User: The target is a bacterial carrier domain-containing protein.

Target sequence: MKEKIVAIIREMAAEYGWSVVSDFSDDTVLLESGLDSLGFAILVARLEEELQYDPFSMMDEPVYPRTLGEFVAVYERYAS

Starting nanobody, numbered sequentially: QVQLVESGGGSVQPGESLRLSCQASGRAGRIISMAWYRQAPGKQRELVARIEIFGGISYGDSAWGRFTISRDNTRNTVYLQMTSLNVEDTAVYYCNGEFLIDPRRALSAEYWGRGTQVTVSS

Predicted starting complex, target first:
């Protein structure tokens, strides 16, 4: 899951000309990674197209991931 | 198009509370951010509070921890809980929202509500 998400981030960065951090780890703070709120909205939309689910629309209580590891965990929780 | 509709404004006495609501209607895309601004007569419009896509919150100086922004994703609604109101809080309060319009083109749009009047007077 993490490798797929990071690959999509890098594809988006190349496609839109965005500068992102060179290394992605579980401790990477999302809003310090080079993507802003618009970029993360696009990422979630792209992940829905790729994965065919959107965990943020499926969750009962809102979860606010701060780090890449937390973001990946959200997607892994709803993977089937 | 997205329409932002504010409600919950009115006249109150100093020390009282109000809860403002802003509902996004129409074919809104994914929320990037939603915010409350206010403008008192003869003053510049100022940020009161903002909430981002992953729940990050920032408050303007005027909020002083008396105001709380929150969001209800199931109703596409953002709230501003205002407590310990004083006469300096008298203003028109505006809802602001940025929404993702086309993820393939990286296009977003910003919308403003018409505002709701809050009046604090003895």
């Amino acid at each position: 899951m993490k490798e797929k998400i990071v690959a999509i981030i890098r594809e988006m960065a190349a496609e839109y000309g965005w500068s992102v951090v060179s290394d992605f780890s579980d401790d990477t703070v999302l809003l310090e990674s080079g993507l802003d709120s618009l970029g993360f909205a696009i990422l979630v939309a792209r992940l829905e197209e790729e994965l065919q689910y959107d965990p943020f629309s499926m969750m009962d209580e809102p979860v606010y991931p701060r780090t890449l590891g937390e973001f990946v965990a959200v997607y892994e929780r709803y993977a089937s | 198009q997205v329409q932002l509709v504010e409600s919950g404004g009115g006249s109150v006495q100093p020390g009282e509370s109000l809860r403002l609501s802003c509902q996004a209607s129409g074919r809104a895309g994914r929320i990037i951010s939603m915010a409350w601004y206010r403008q008192a007569p003869g003053k510049q419009r100022e940020l009161v509070a903002r909430i981002e896509i992953f729940g990050g919150i920032s408050y303007g100086d005027s909020a002083w921890g008396r105001f709380t922004i929150s969001r209800d994703n199931t109703r596409n609604t953002v709230y501003l809980q205002m407590t310990s109101l004083n006469v300096e809080d008298t203003a028109v309060y505006y809802c602001n929202g940025e929404f993702l319009i086309d993820p393939r083109r990286a296009l977003s749009a910003e919308y403003w509500g018409r505002g709701t009047q809050v009046t604090v007077s003895s």

Structures are modelled, and whether an edit strengthens, weakens or maintains binding is decided by computation, not measurement.

Is R104Y bad news for binding?

Expert: No, it is predicted to be neither good nor bad, so the starting design remains the baseline. In CDR3, tyrosine keeps arginine's backbone hydrogen bond to target Y16. It also packs against target R46 and E49 and hydrogen-bonds to E49, without evident benefit.

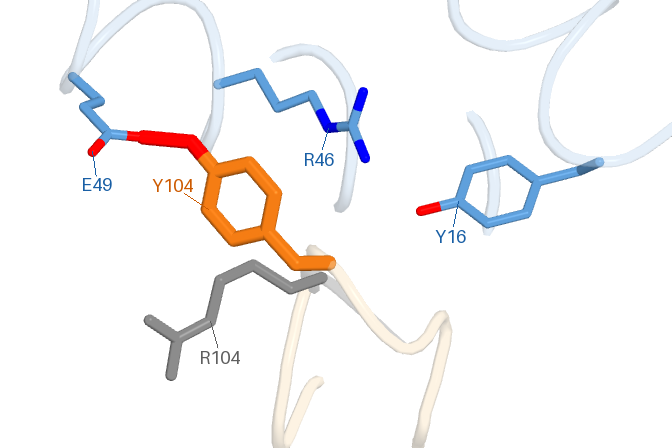
R104Y near target Y16, R46 and E49, with the old side chain gray, the new one orange and target residues blue. Each close-up shows one of several predicted models, with close polar atoms joined by dashes; the discussion ignores those that don't recur across predictions.

User: How does the I32V/I53K/F54L variant compare with the baseline?

Expert: It is predicted to bind more tightly and becomes the baseline. In CDR1, V32 keeps target S37 and L38 and adds A41. In CDR2, I53 lay against target S37, F40 and A41, whereas K53 lies along V44, forms a salt bridge with D54 and hydrogen-bonds to S57. Binder L54 retains phenylalanine's contacts with target F40, F56 and F71, but not L30.

Elsewhere, binder R30 gives up target V44 and D54, while binder N73 meets target S57 and binder R104 settles against the like-charged target R46. Lysine's polar pairings plausibly help, but the edits cannot be credited separately.

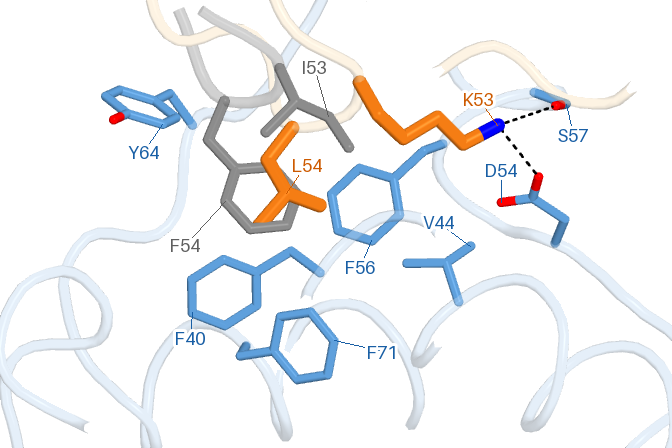
F54L and I53K with target F40, V44, D54, F56, S57, Y64 and F71.

User: Does R104F affect binding?

Expert: It seems to: predicted binding weakens sharply, and the baseline stands. Besides bonding to target Y16 through the backbone, arginine now makes a salt bridge with target E49. Phenylalanine cannot pair with that charge, which may contribute, but the variant has no reliable placement to inspect.

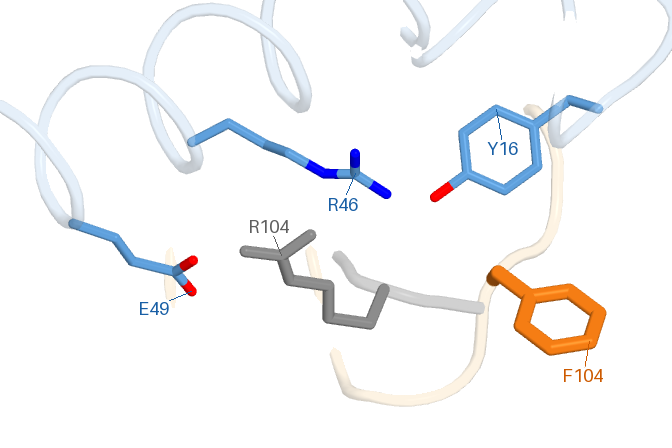
R104F laid onto the earlier design's pose, near target Y16, R46 and E49.

User: Is V32Y a setback?

Expert: Yes, the prediction is weaker binding, so valine stays. Tyrosine keeps target L38 and A41 but loses S37. Binder R30 also loses target A45 and its E48 salt bridge, and binder K53 leaves target V44. The ring may be displacing its neighbors.

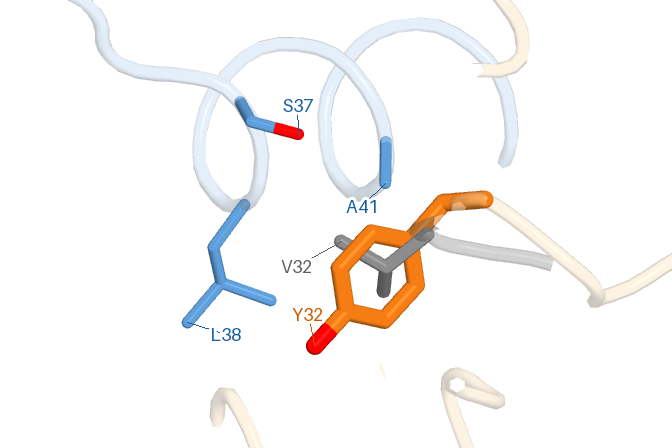
V32Y beside target S37, L38 and A41.

User: Describe how R30I binds relative to the baseline.

Expert: It is expected to bind more weakly and is dropped. Isoleucine in CDR1 still packs on target A45 but cannot replace arginine's salt bridge to target E48, suggesting that the charge matters.

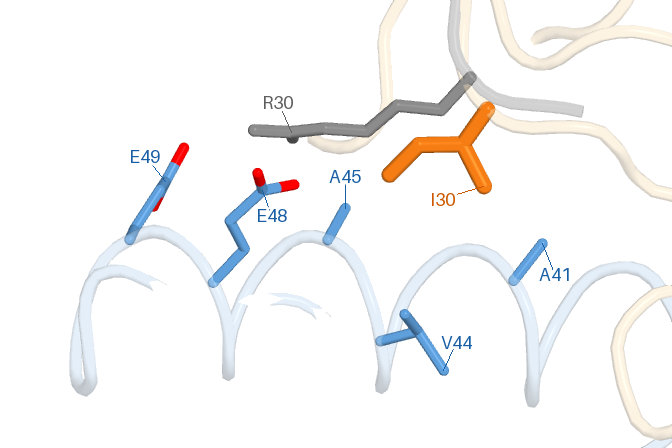
R30I with target A41, V44, A45, E48 and E49.

User: Tell me whether R30Y/G55M/E98W changes binding.

Expert: Apparently so: computed binding falls steeply, and the baseline holds. The variant removes binder R30's salt bridge and puts large side chains at binder 55 and 98, which only grazed target Y64 and L38, respectively. No dependable complex emerges, so blame cannot be apportioned.

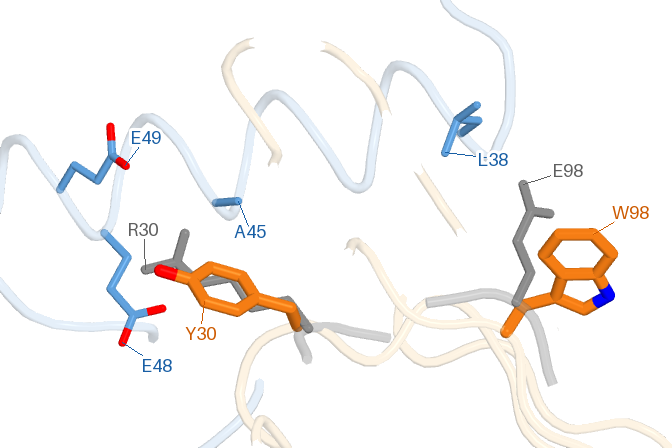
R30Y and E98W with target L38, A45, E48 and E49.

User: Is V32L bad news?

Expert: Yes, very bad news for predicted binding. Valine, which stays, fits against target S37, L38 and A41, while the leucine variant finds no convincing fit. Leucine is longer and branches farther from the backbone, so shape may matter more here than hydrophobicity.

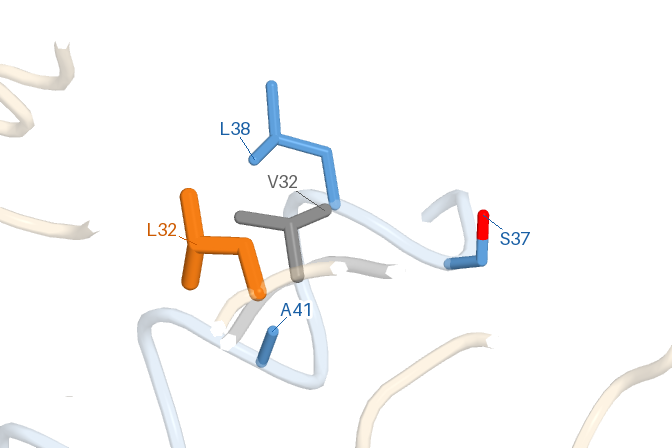
V32L beside target S37, L38 and A41.

User: How does L54M/R105S/S108L compare?

Expert: It is modelled as binding more weakly and is set aside. Binder M54 keeps target F56 and F71 and adds P65, but loses F40. In CDR3, S105 only brushes target Y16, as arginine did, while L108 firms up a marginal contact with target L38. Binder V32, K53 and L100 lose target S37, V44 and A41, respectively. Those losses may outweigh the gains, though no edit is isolated.

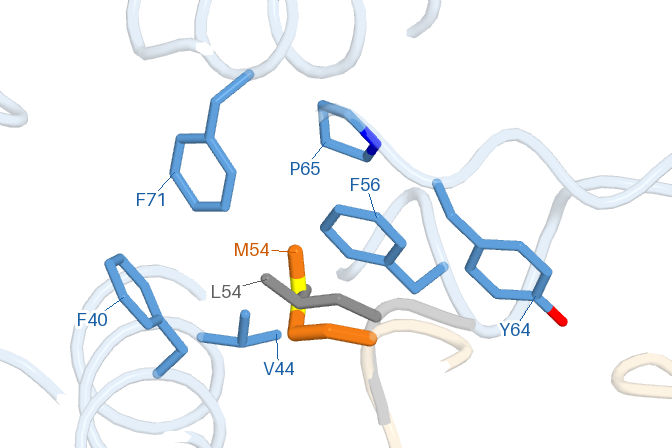
L54M among target F40, V44, F56, Y64, P65 and F71.

User: Does E52H/L54F/L100W make a difference?

Expert: It seems to: predicted binding is far weaker, and the baseline is unchanged. Binder E52 hydrogen-bonded to target S37, binder L54 sat among target aromatics, and binder L100 rested on target A41 and I42. Rings at all three may crowd the interface, but the modelled complex is too uncertain to tell.

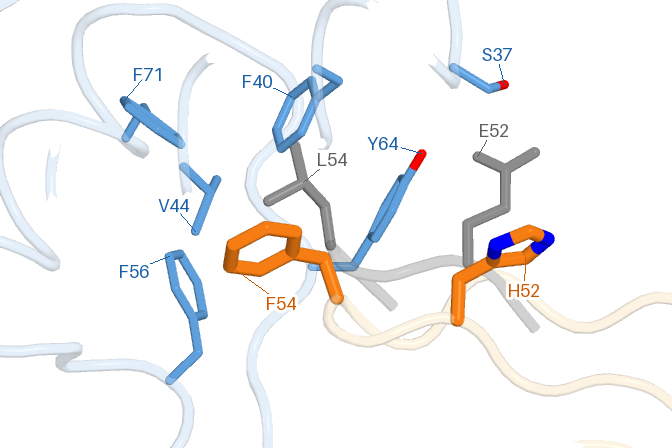
L54F and E52H with target S37, F40, V44, F56, Y64 and F71.

User: Does K53H hurt?

Expert: Yes, binding is expected to weaken, so lysine stays. Histidine packs on target F40, giving up V44, the D54 salt bridge and the S57 hydrogen bond. Binder R30 shifts from target A45 to A41, V44 and D54, while binder V32 and N73 lose target A41 and S57, respectively. Shorter and mostly uncharged, histidine probably cannot do lysine's job.

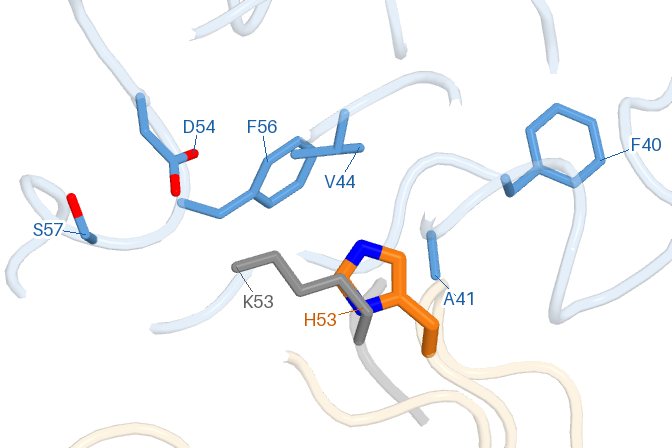
K53H with target F40, A41, V44, D54, F56 and S57.

User: Describe E52Y/K53T/S108Y against the baseline.

Expert: It is predicted to bind much more weakly and is discarded. It replaces the binder's partners for target S37, D54 and S57, and adds bulk near target L38. Losing those polar links could matter, but without a credible docking arrangement the cause is unresolved.

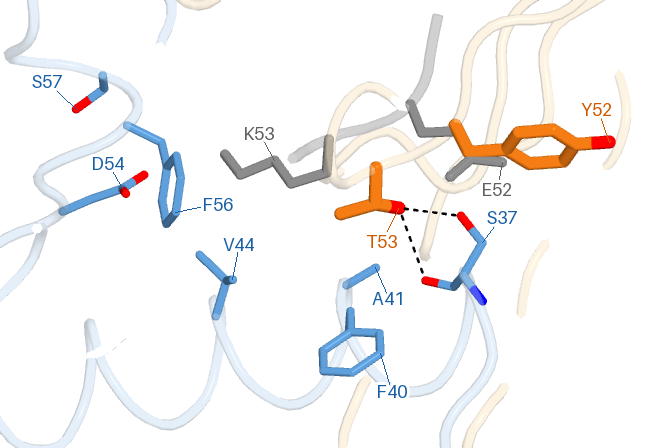
K53T and E52Y with target S37, F40, A41, V44, D54, F56 and S57.

User: Tell me whether A106Y affects binding.

Expert: It doesn't appear to in the predictions, so alanine stays. This CDR3 alanine touches target Y16. Tyrosine also reaches target W18, L38 and I42 and hydrogen-bonds to D36. There is evidently room, but the contacts don't explain why filling it gains nothing.

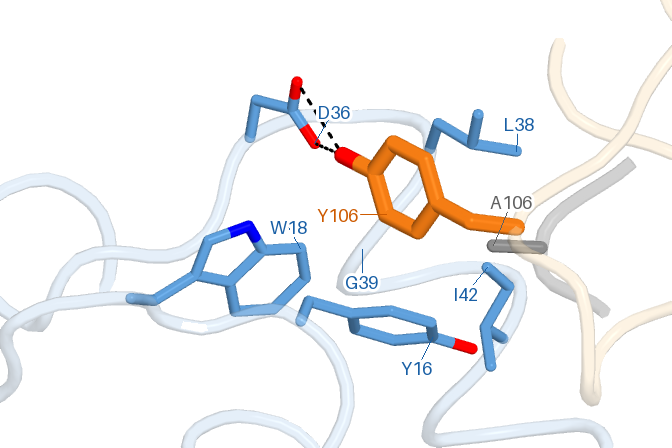
A106Y with target Y16, W18, D36, L38, G39 and I42.

User: Is V32Q bad news?

Expert: Yes, computed binding drops sharply, with no trustworthy binding geometry, and valine is kept. A longer, polar side chain probably suits the largely nonpolar patch at target S37, L38 and A41 poorly.

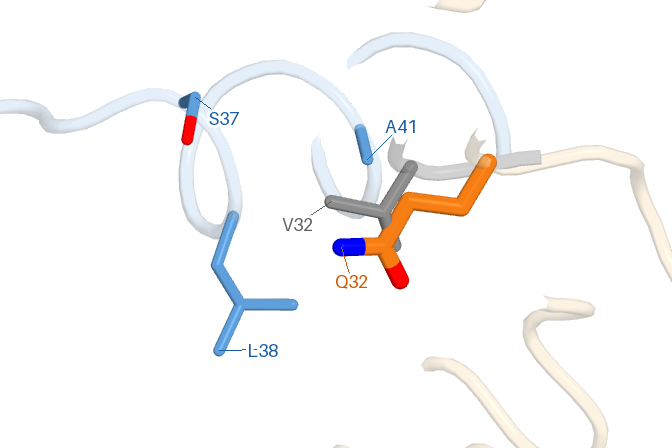
V32Q beside target S37, L38 and A41.

User: How does G55N bind compared with the baseline?

Expert: More tightly, according to the prediction, and it becomes the baseline. The CDR2 glycine hardly reached target Y64. Asparagine packs against target P62 and Y64 and hydrogen-bonds to the V63 backbone. Its short amide seems well suited to the exposed backbone of this target loop.

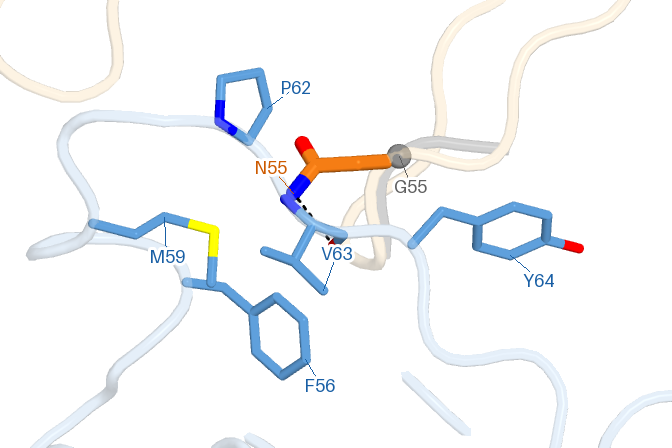
G55N with target F56, M59, P62, V63 and Y64.

User: Does V32F/N55V/A106W affect binding?

Expert: It seems to: modelled binding weakens greatly, and the baseline stands. Binder F32 keeps valine's partners, but the nanobody shifts. Binder V55 trades the target loop and its hydrogen bond for target L31, S37 and F40, while binder W106 adds target M12 and I42 to Y16. Binder K53 loses target V44 and S57, and binder L54 swaps target F71 for V44. The shift may undo the CDR2 fit, though no single edit can be blamed.

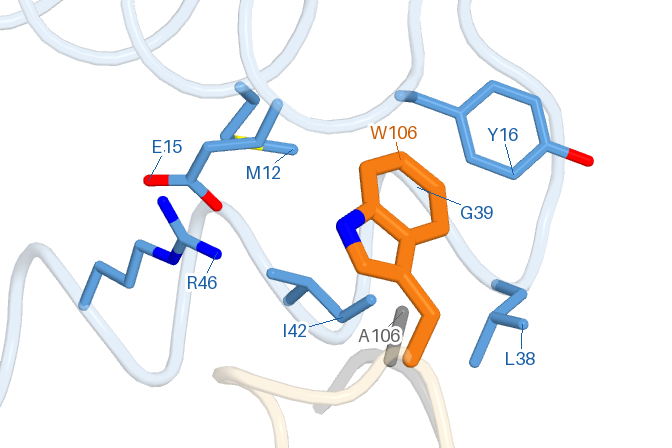
A106W with target M12, E15, Y16, L38, G39, I42 and R46.

User: Is G56L bad news?

Expert: No, it is good news for predicted binding and joins the baseline. This CDR2 glycine only skimmed target Y64. Leucine packs on both target L31 and Y64, probably covering hydrophobic surface that was going unused.

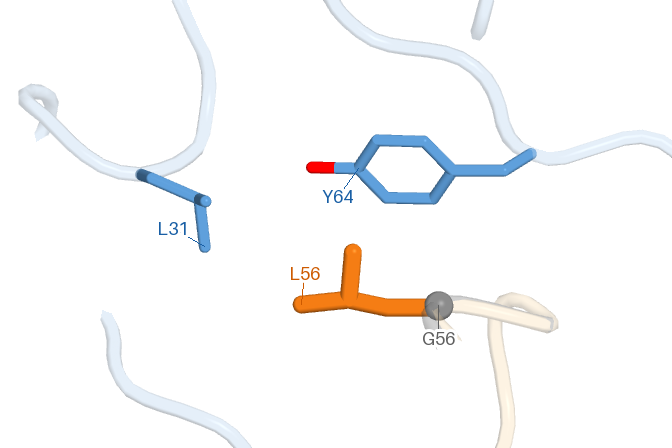
G56L beside target L31 and Y64.

User: How does R104Y compare with the present baseline?

Expert: This time it is predicted to bind far more weakly, so arginine stays. Tyrosine makes the same contacts as before, but now replaces a salt bridge to target E49 that the starting design lacked. Framework residue N73 also loses a hydrogen bond to the target M59 backbone. These losses may contribute without fully explaining so large a drop. An edit's effect can depend on the rest of the binder.

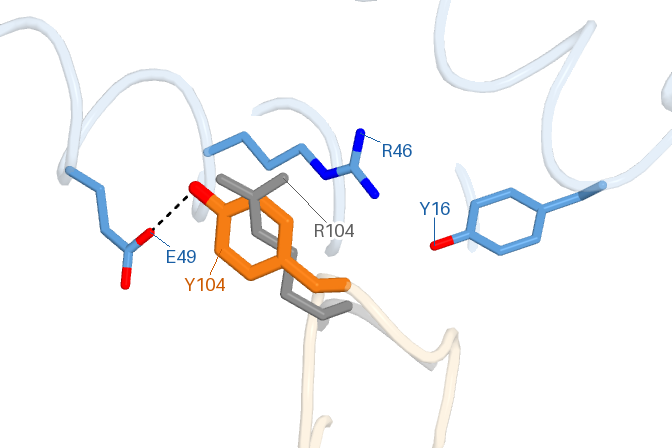
R104Y near target Y16, R46 and E49.

User: Tell me whether L54F/R104G/A106P changes binding.

Expert: It appears to: expected binding weakens, and the baseline holds. Binder F54 keeps target F40, F56 and Y64 but exchanges P65 and F71 for L31 and S37. Binder G104 keeps the backbone bond to target Y16 but loses R46 and E49, and binder P106 touches target Y16 as alanine did. Binder E52 regains a hydrogen bond to target S37, while binder V32 and K53 lose target S37 and A41, respectively. The edits are not separable, but the drop is milder than with either aromatic at 104, so the salt bridge is probably not the whole story there.

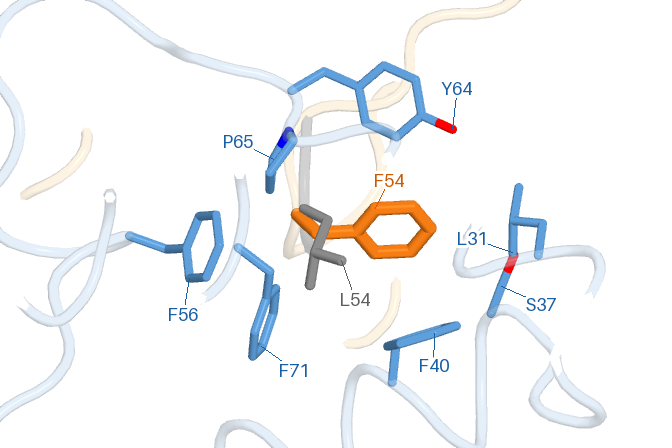
L54F among target L31, S37, F40, F56, Y64, P65 and F71.

User: Which design is best overall, and what does this target want?

Expert: The best carries I32V/I53K/F54L/G55N/G56L. It has a confidently modelled interface and is predicted to bind far better than the start.

Final sequence: QVQLVESGGGSVQPGESLRLSCQASGRAGRIVSMAWYRQAPGKQRELVARIEKLNLISYGDSAWGRFTISRDNTRNTVYLQMTSLNVEDTAVYYCNGEFLIDPRRALSAEYWGRGTQVTVSS

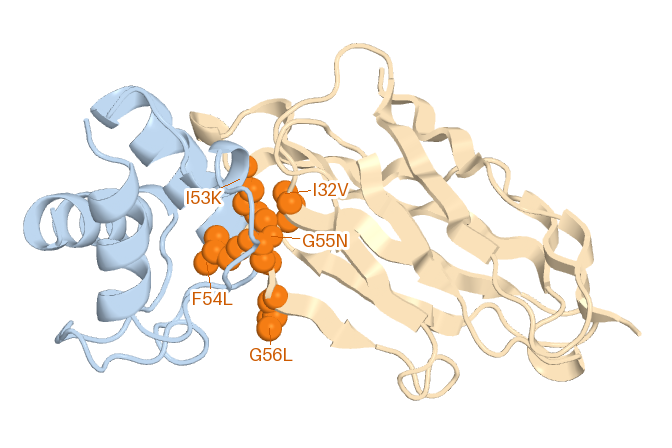
The final complex, with the target pale blue, the binder pale orange and side chains that differ from the start as orange spheres.

The predictions favor a CDR2 that combines hydrophobic packing with specific polar pairings. They favor leucine at binder 54 among target F40, F56, Y64, P65 and F71, although it was never tested alone, and leucine at binder 56 against target L31 and Y64. Between them, asparagine at binder 55 bonds to the target V63 backbone.

Long, positive side chains are favored opposite the target's acids: binder R30 for E48, K53 for D54 and R104 for E49. Compact valine suits binder 32, against target S37, L38 and A41. In CDR3, L100 covers target A41 and I42, and P103 and R104 make backbone bonds to target Y16.

The predictions argue against longer or polar side chains at binder 32, removing those positive charges, and aromatics at 104 once its salt bridge has formed. Extra contacts alone, as with tyrosine at 106, need not improve predicted binding.